# Two Helices on a Carrier Domain: Notes on a Minibinder Interface

The target is a carrier domain-containing protein from Paracoccaceae, possibly one domain of a longer chain.

Target sequence: MTKLDADQVIAWTTKYLTDFLDLPPEAFDLDAEFAALGLDSVDSVIIGGAFEETFNCEIDATLFLRNANLRSLIDDLRQSGLVA

Starting binder sequence: QDDDDDKIAYARRFLRKFIAQAKDNEDDDEDYEDIKDFLIDIIDSLIKKLEKDDDADDDLIEKLESLEPKVENGVDDSESLADAIEEFIDILAD

Predicted structure:
């Protein structure tokens, strides 16, 4: 019933990735590619689990693996109906 | 508080999600093969991380290197995919 707010997902994911990868907050934007920032496939699985626990939701297991940046990830979540 | 232990716990729980998704998506053949491809990539990524770490457990690396060809050559349906994921989870539990 309750869809996630895109701004909340963006803010959480940005914070998580900057902490996880030890990046400055200013280094991250919607078009920054996860792989270029240093995120690999194992990291993507870890973040997927943290996302579900944080937002108390269920996402596709491949969400972070199939989306190259946060813009693509948000578009994906909107298409699946999880984000407004 | 060990950040690495938390990350492993998240990974193991989320890998069980791959098993459930493979079973739910059996009606869609492409989802099974996509999950297989992601699993291979995840295993390879982990092996590369461990090979860079001088303190890494050689036994863990050997188990993962043994698992990767089993996935590449032995997974041909959702059941064999689930078995492979379960083996990966068991290896991570060690």
């Amino acid at each position: 019933m309750t869809k996630l707010d895109a701004d909340q997902v963006i803010a959480w994911t940005t914070k998580y990735l900057t902490d996880f990868l030890d990046l400055p907050p200013e280094a991250f934007d919607l078009d920054a590619e996860f792989a270029a920032l240093g995120l690999d496939s194992v990291d993507s699985v870890i973040i997927g689990g943290a996302f579900e626990e944080t937002f108390n939701c269920e996402i596709d297991a491949t969400l972070f693996l199939r989306n190259a940046n946060l813009r693509s990830l948000i578009d994906d979540l909107r298409q699946s109906g999880l984000v407004a | 508080q060990d950040d690495d232990d938390d990350k492993i716990a998240y990974a193991r729980r989320f890998l069980r999600k791959f098993i459930a998704q493979a079973k739910d998506n059996e009606d869609d053949d492409e989802d099974y093969e996509d999950i297989k491809d992601f699993l291979i990539d995840i295993i390879d990524s982990l092996i590369k991380k461990l090979e860079k770490d001088d303190d890494a457990d050689d036994d863990l690396i050997e188990k993962l290197e043994s698992l990767e060809p089993k996935v590449e050559n032995g997974v041909d349906d959702s059941e064999s995919l689930a078995d492979a994921i379960e083996e990966f989870i068991d290896i991570l539990a060690d």

Every structure and every outcome below was computed by structure prediction; nothing here was measured in a laboratory.

## Helix 2 beside Ser41 and Val42

The first variant carried one change, I42L, in the middle of the binder's second helix. With I42L made in this binder, predicted binding to the target went down. The drop was plain but not extreme. Ile42 had packed against the target's Ser41, Val42 and Val45, and Leu42 packed against the same three residues. The contact list therefore doesn't explain the loss. The two side chains are equally greasy and differ only in where they branch, so the likeliest inference is that shape matters here. The starting design remained the best design so far.

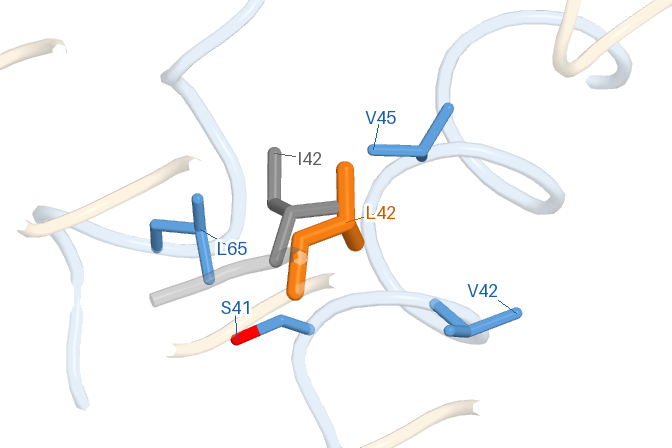
I42L on the binder, with the old side chain in gray, the new one in orange, and the target's Ser41, Val42, Val45 and Leu65 in blue. These views use one predicted model apiece and draw its polar contacts as dashes; the text follows the consensus of the predictions, so the two can differ.

## Along helix 1

The next change, F18L, sat toward the far end of the binder's first helix. In the F18L variant, the binder's predicted hold on the target was about unchanged. Phe18 had lain against the target's Ala61 and Thr62. The smaller Leu18 kept Ala61 and lost Thr62, while the binder's Lys17 picked up a contact with Ala61. One inference is that this edge of the site needs a hydrophobic side chain but not necessarily an aromatic ring. With no gain predicted, Phe18 stayed in the best design so far.

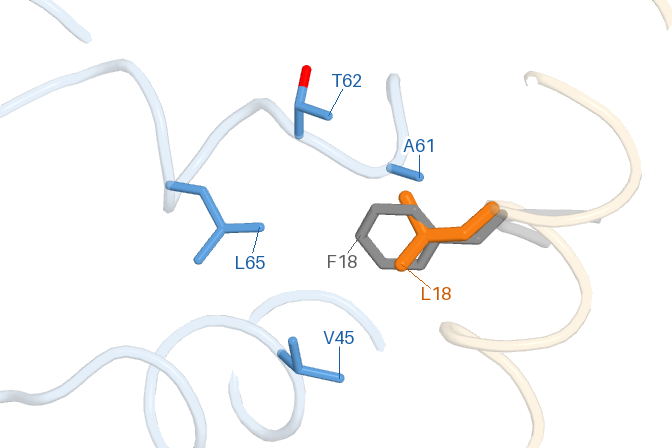
F18L on the binder, beside the target's Val45, Ala61, Thr62 and Leu65.

The third variant moved to the start of the same helix with K7D, which swapped a positive charge for a negative one. With K7D in place, predicted binding stayed about level. Lys7 had rested its long side chain on the target's Phe20 and Ile46. The shorter Asp7 still touched Ile46 but no longer reached Phe20. Lys7 had made no salt bridge with the target, which may be why reversing its charge cost so little. The starting design was again carried forward.

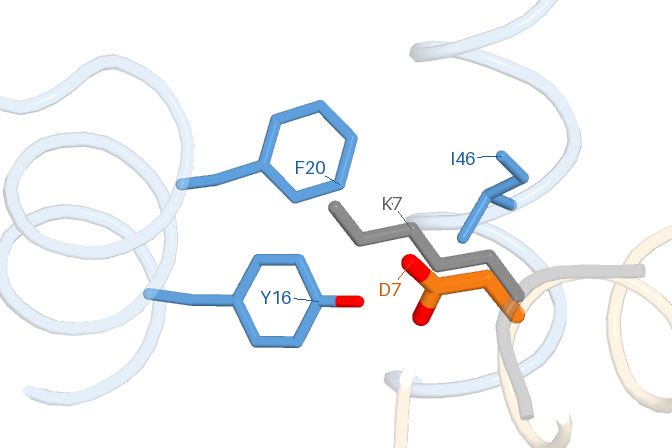
K7D on the binder, near the target's Tyr16, Phe20 and Ile46.

## Hydrophobic and charged positions on both helices

L46V trimmed a side chain on helix 2. According to the prediction, L46V made the binder no better or worse at holding the target. Leu46 had made only marginal contact with the target's Val42, whereas Val46 packed against it properly. Lys17, over on helix 1, also gained a contact with the target's Ala61. These additions didn't translate into a predicted improvement, a reminder that a longer contact list isn't the same as tighter binding. Leu46 was kept.

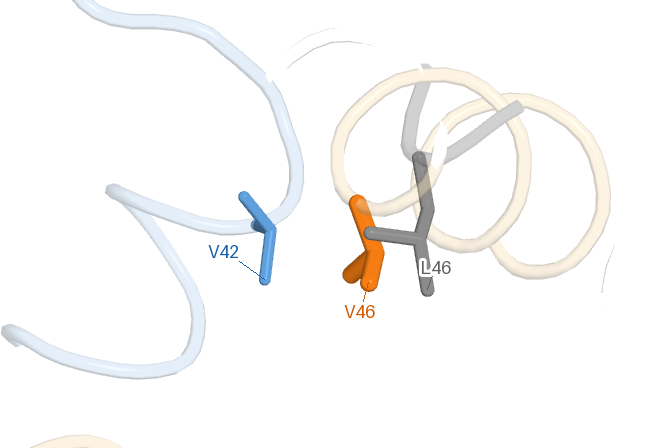
L46V on the binder, facing the target's Val42.

The next variant combined two changes, F14L + F38E, one on each helix. With both in place, the binder was predicted to underperform the best design so far by a wide margin. Phe14 had been a broad anchor, packing against the target's Val45, Gly48, Gly49, Glu52, Ile59 and Ala61. Phe38 had covered Thr62, Leu65 and Arg66. Afterward the model could not place the binder with confidence, so there were no new contacts to read. A charged glutamate is a poor replacement for a ring lying against Leu65, but that is an inference, and the pair doesn't show which change did the damage. Both phenylalanines stayed.

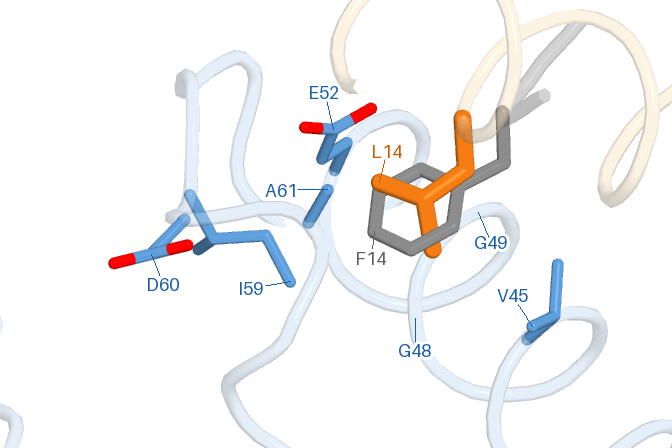
F14L on the binder, with the target's Val45, Gly48, Gly49, Glu52, Ile59, Asp60 and Ala61.

K49P changed a lysine on helix 2 to proline. After K49P, the binder was predicted to bind far more loosely. Lys49 had formed salt bridges with the target's Asp40 and Asp43, pairing one positive charge with two negative ones. Proline has no charge to offer and also tends to disrupt a helix. Either could account for the fall, and this variant can't separate them. The predicted placement became unreliable, so the contacts settle nothing further. The starting design still led.

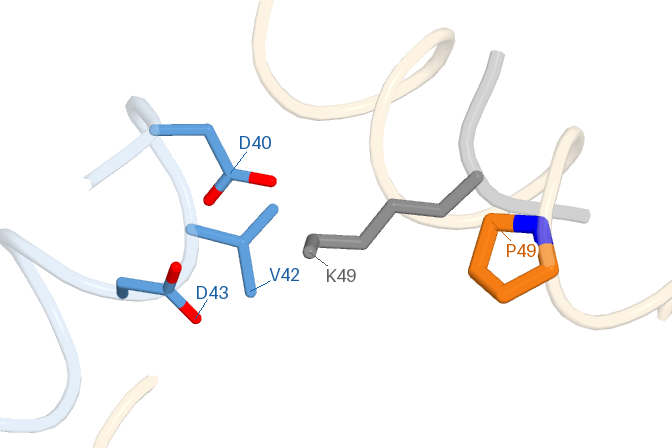
K49P on the binder, close to the target's Asp40, Val42 and Asp43.

Another pair followed: Q21K + L46M. With these changes made, predicted binding to the target stayed about where it was. Gln21, near the end of helix 1, had used its side chain to hydrogen-bond to the backbone of the target's Ala61. Lys21 gave that up for a salt bridge with Asp60 and packing against Thr62. Met46 packed against Val42, which Leu46 had only grazed, and the binder's Leu15 gained a contact with Val45. A plausible reading is that one polar interaction was traded for another at position 21. Since the changes came together, a small gain from one could be hiding a small loss from the other. Neither was carried forward.

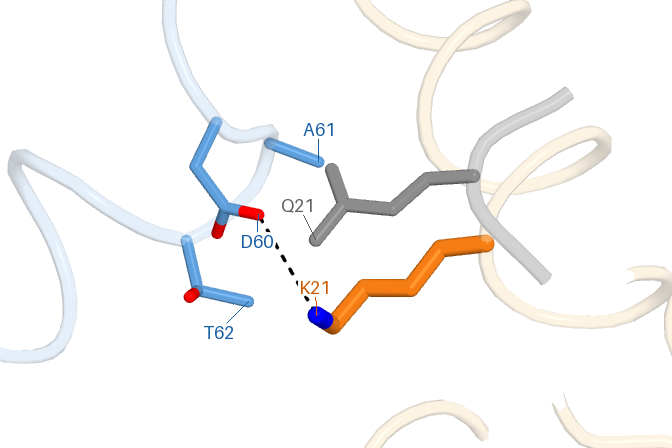
Q21K on the binder, near the target's Asp60, Ala61 and Thr62.

K17M replaced another lysine, this time on helix 1, with an uncharged side chain of similar length. In the K17M variant, the binder's predicted hold on the target was weaker, by a plain margin. Lys17 had done several jobs at once: salt bridges with the target's Glu52 and Glu58, packing against Glu52, and a side-chain hydrogen bond to the backbone of Ile59. Methionine can fill space, but it can't pair with the two glutamates, and that missing charge is the likely cause. No trustworthy pose was available to show what Met17 did instead. Lys17 stayed.

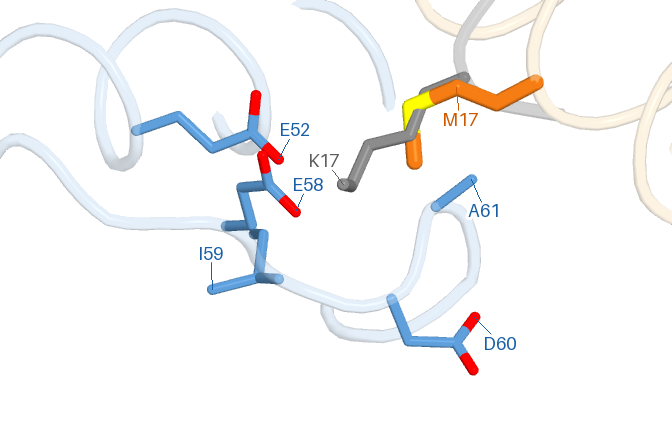
K17M on the binder, with the target's Glu52, Glu58, Ile59, Asp60 and Ala61.

## The helix faces around Val42 and Val45

L46F put a large aromatic ring on helix 2, at a position already tried with valine and methionine. With L46F in place, predicted binding stayed about level. Phe46 packed against the target's Val42, where Leu46 had made only slight contact. Valine and methionine had gained the same contact, also without a predicted benefit. The inference is that this spot accepts hydrophobic side chains of quite different sizes and gains little from any of them. The best design so far kept its leucine.

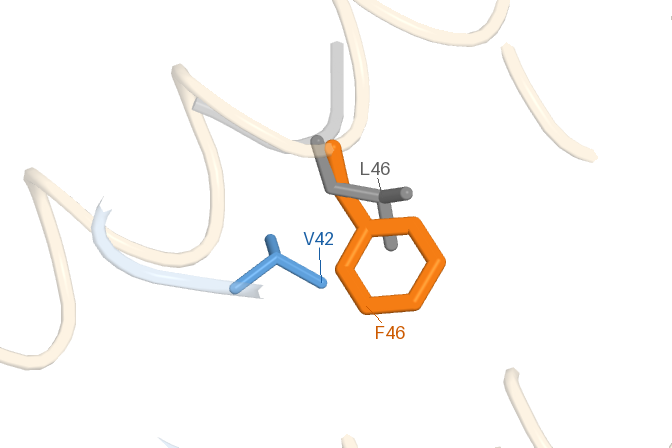
L46F on the binder, against the target's Val42.

L15N placed a polar side chain on helix 1 where a greasy one had been. According to the prediction, L15N made the binder much worse at holding the target. Leu15 had no steady contact with the target in the starting design, so no lost contact explains the result. It may be that this leucine helps hold the binder's own helices together, a role a polar asparagine would fill badly. That remains an inference, because the variant's pose was too uncertain to examine. Leu15 was retained.

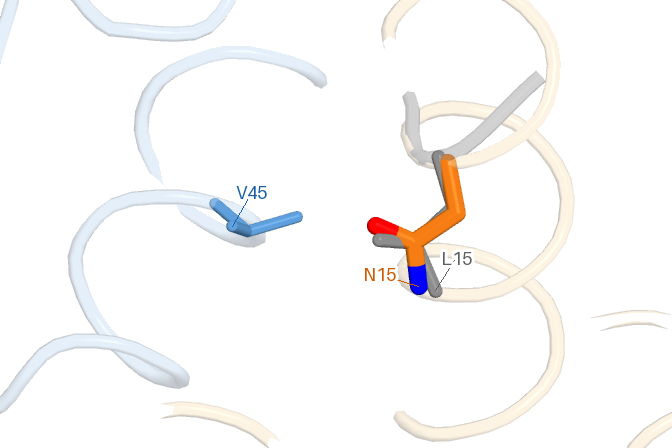
L15N on the binder, near the target's Val45.

The next variant, K7R + F18L, revisited two positions on helix 1. With both changes in place, the binder was predicted to match the best design so far. Arg7 packed against the target's Phe20 and Ile46, just as Lys7 had. Leu18 again kept Ala61 and gave up Thr62. Arginine and lysine are both long and positively charged, so a similar result at position 7 is unsurprising. The outcome also agrees with F18L tried alone. Neither change was adopted.

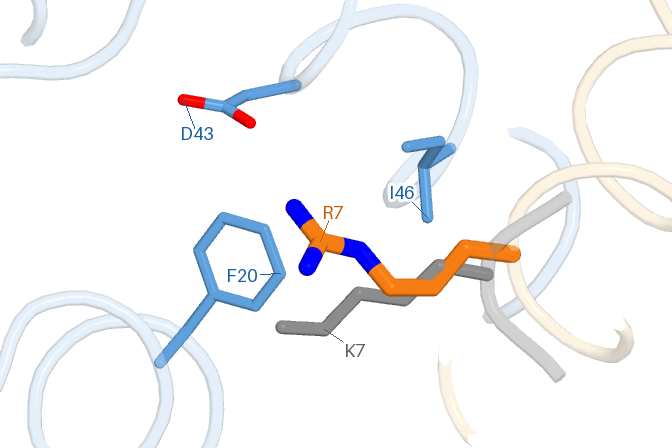
K7R on the binder, with the target's Phe20, Asp43 and Ile46.

F14A + F38I returned to the two phenylalanines, replacing both with smaller hydrophobic residues. After F14A + F38I, the binder was predicted to bind more tightly, by a plain margin. Ala14 kept only Val45 from Phe14's broad set of contacts, and Ile38 merely grazed Thr62 and Leu65. Elsewhere, the binder's Arg13 gained a salt bridge with Glu52, Lys17 shifted its packing from Glu52 to Ala61, and the backbone of Asp41 hydrogen-bonded to Ser41. Ile42 lost Val45, and Ser45 lost its hydrogen bond to Asp40. The new charge pair at Arg13 may have helped, but with so much packing given up, the contacts don't fully explain the gain. Nor can it be assigned to either change alone. Both were carried forward, making this the new best design so far.

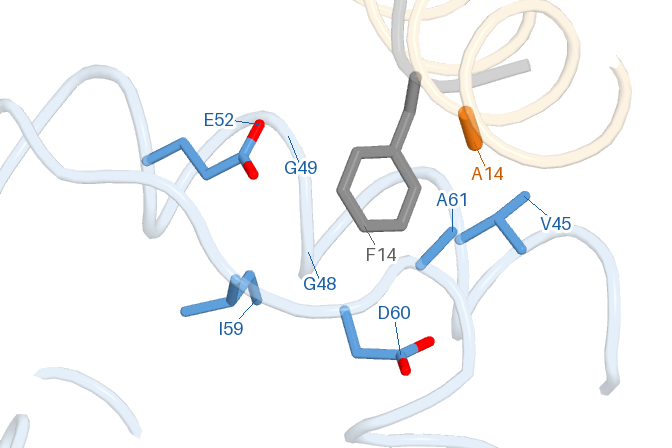
F14A on the binder, with the target's Val45, Gly48, Gly49, Glu52, Ile59, Asp60 and Ala61.

S45K + L46K put two lysines side by side on helix 2. With these changes made, predicted binding to the target went down sharply. In the best design so far, Ser45 hydrogen-bonded to the target's Ser41 and packed against Val42, while Leu46 lightly touched Val42. The variant had no dependable pose to compare. Position 46 had tolerated valine, methionine and phenylalanine, so a charge beside Val42 is a reasonable suspect. Even so, the two lysines weren't tested separately, and the change at Ser45 may matter as much. The design with Ala14 and Ile38 remained in front.

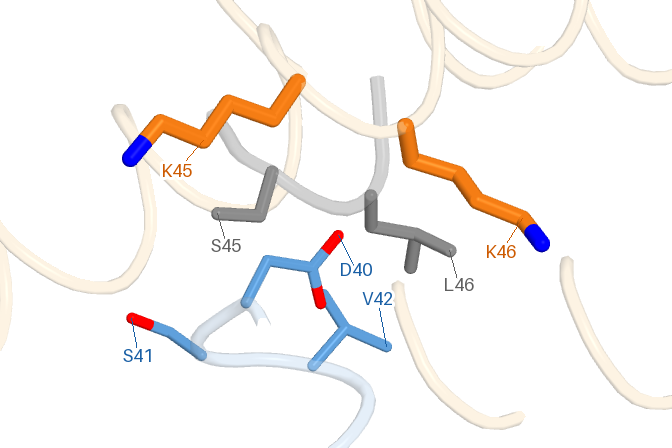
S45K + L46K on the binder, facing the target's Asp40, Ser41 and Val42.

## The N-terminal end of the binder

D3L altered the loop before helix 1, exchanging a negative charge for a hydrophobic side chain. In the D3L variant, the binder's predicted hold on the target was plainly stronger. Asp3 had no steady contact with the target, and Leu3 only brushed against Ile46. On helix 2, Ile42 regained Val45, and Ser45 exchanged its hydrogen bond to Ser41 for bonds to Asp40 and the backbone of Val42. Asp41 lost its hydrogen bonds to Ser41. A greasy residue suits the neighborhood of Ile46 better than a charged one, but so slight a touch explains the gain only in part. D3L was carried forward.

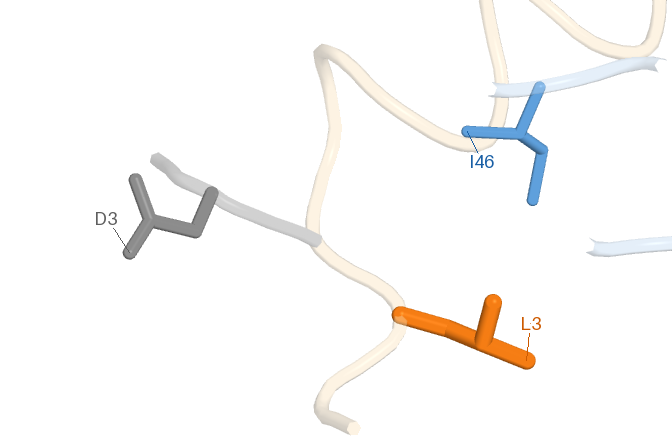
D3L on the binder, with the old binder laid onto the new pose, near the target's Ile46.

Y10F + R13K made two conservative changes on helix 1. With both in place, predicted binding stayed about level. Phe10 kept Tyr10's packing against the target's Ile46, Gly49, Ala50 and Glu53, but lost the hydrogen bond to Glu53. Lys13 kept the salt bridge with Glu52 that Arg13 had made, though not its packing there. The preserved ring and positive charge may be what held the outcome steady. Offsetting effects can't be excluded, and neither change was kept.

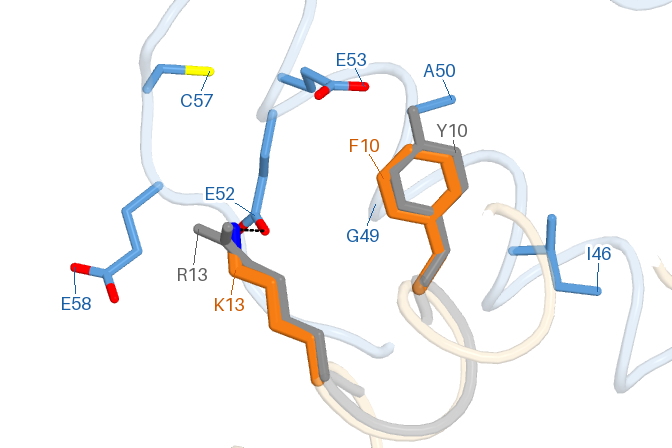
Y10F + R13K on the binder, with the target's Ile46, Gly49, Ala50, Glu52, Glu53, Cys57 and Glu58.

A11I enlarged a small residue on helix 1, between the two positions just discussed. According to the prediction, A11I made the binder better at holding the target, again by a plain margin. Ala11 had scarcely met Ile46, while Ile11 packed against both Ile46 and Val42. The backbone of Asp41 regained its hydrogen bond to Ser41. In exchange, Arg13 lost its packing against Glu52, Ile42 lost Val45, and Ser45 lost its packing against Asp40. The likely reason for the gain is the added hydrophobic surface set against two hydrophobic target residues. A11I was carried forward.

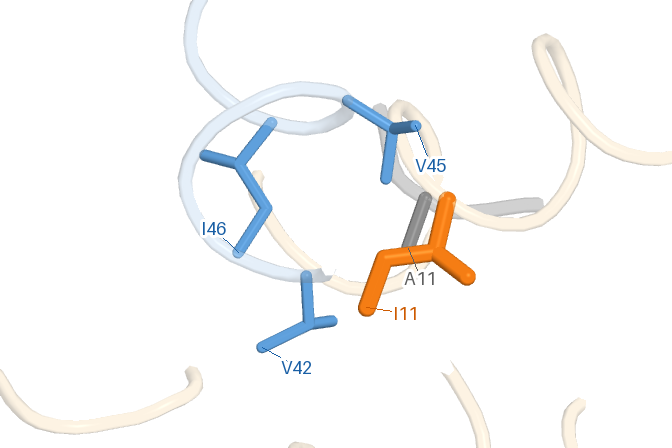
A11I on the binder, against the target's Val42, Val45 and Ile46.

The overall best design was this last one, which combined F14A, F38I, D3L and A11I. It was predicted to bind far better than the starting design, with a confidently placed interface.

Final binder sequence: QDLDDDKIAYIRRALRKFIAQAKDNEDDDEDYEDIKDILIDIIDSLIKKLEKDDDADDDLIEKLESLEPKVENGVDDSESLADAIEEFIDILAD

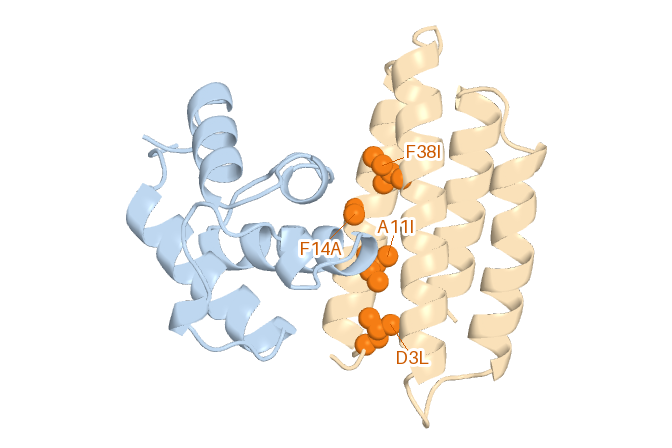
The whole final complex, with the target in pale blue, the binder in pale orange, and the side chains that differ from the start as orange spheres.

## What this target wants from a binder

The predictions favor a hydrophobic center framed by positive charges. Around the target's Val42 and Ile46, they favor isoleucine at position 11 over alanine and isoleucine at 42 over leucine. Position 46 accepts several hydrophobic side chains; lysine there failed, but only alongside a lysine at 45. Leucine at position 3 is favored over aspartate, though its contact is slight.

The acidic residues call for positive partners. Lys17 faces Glu52 and Glu58, and losing its charge was costly. Lys49 faces Asp40 and Asp43, where proline did badly, perhaps for more than one reason. At 13, arginine or lysine can pair with Glu52.

Bigger isn't always better: alanine at 14 with isoleucine at 38 was favored over two phenylalanines, while leucine with glutamate fared far worse. Those positions were only ever changed together. Positions 7 and 18 were forgiving in the changes tried.

The predictions advise against a neutral side chain at 17, proline at 49 and asparagine at 15, even though Leu15 has little contact with the target.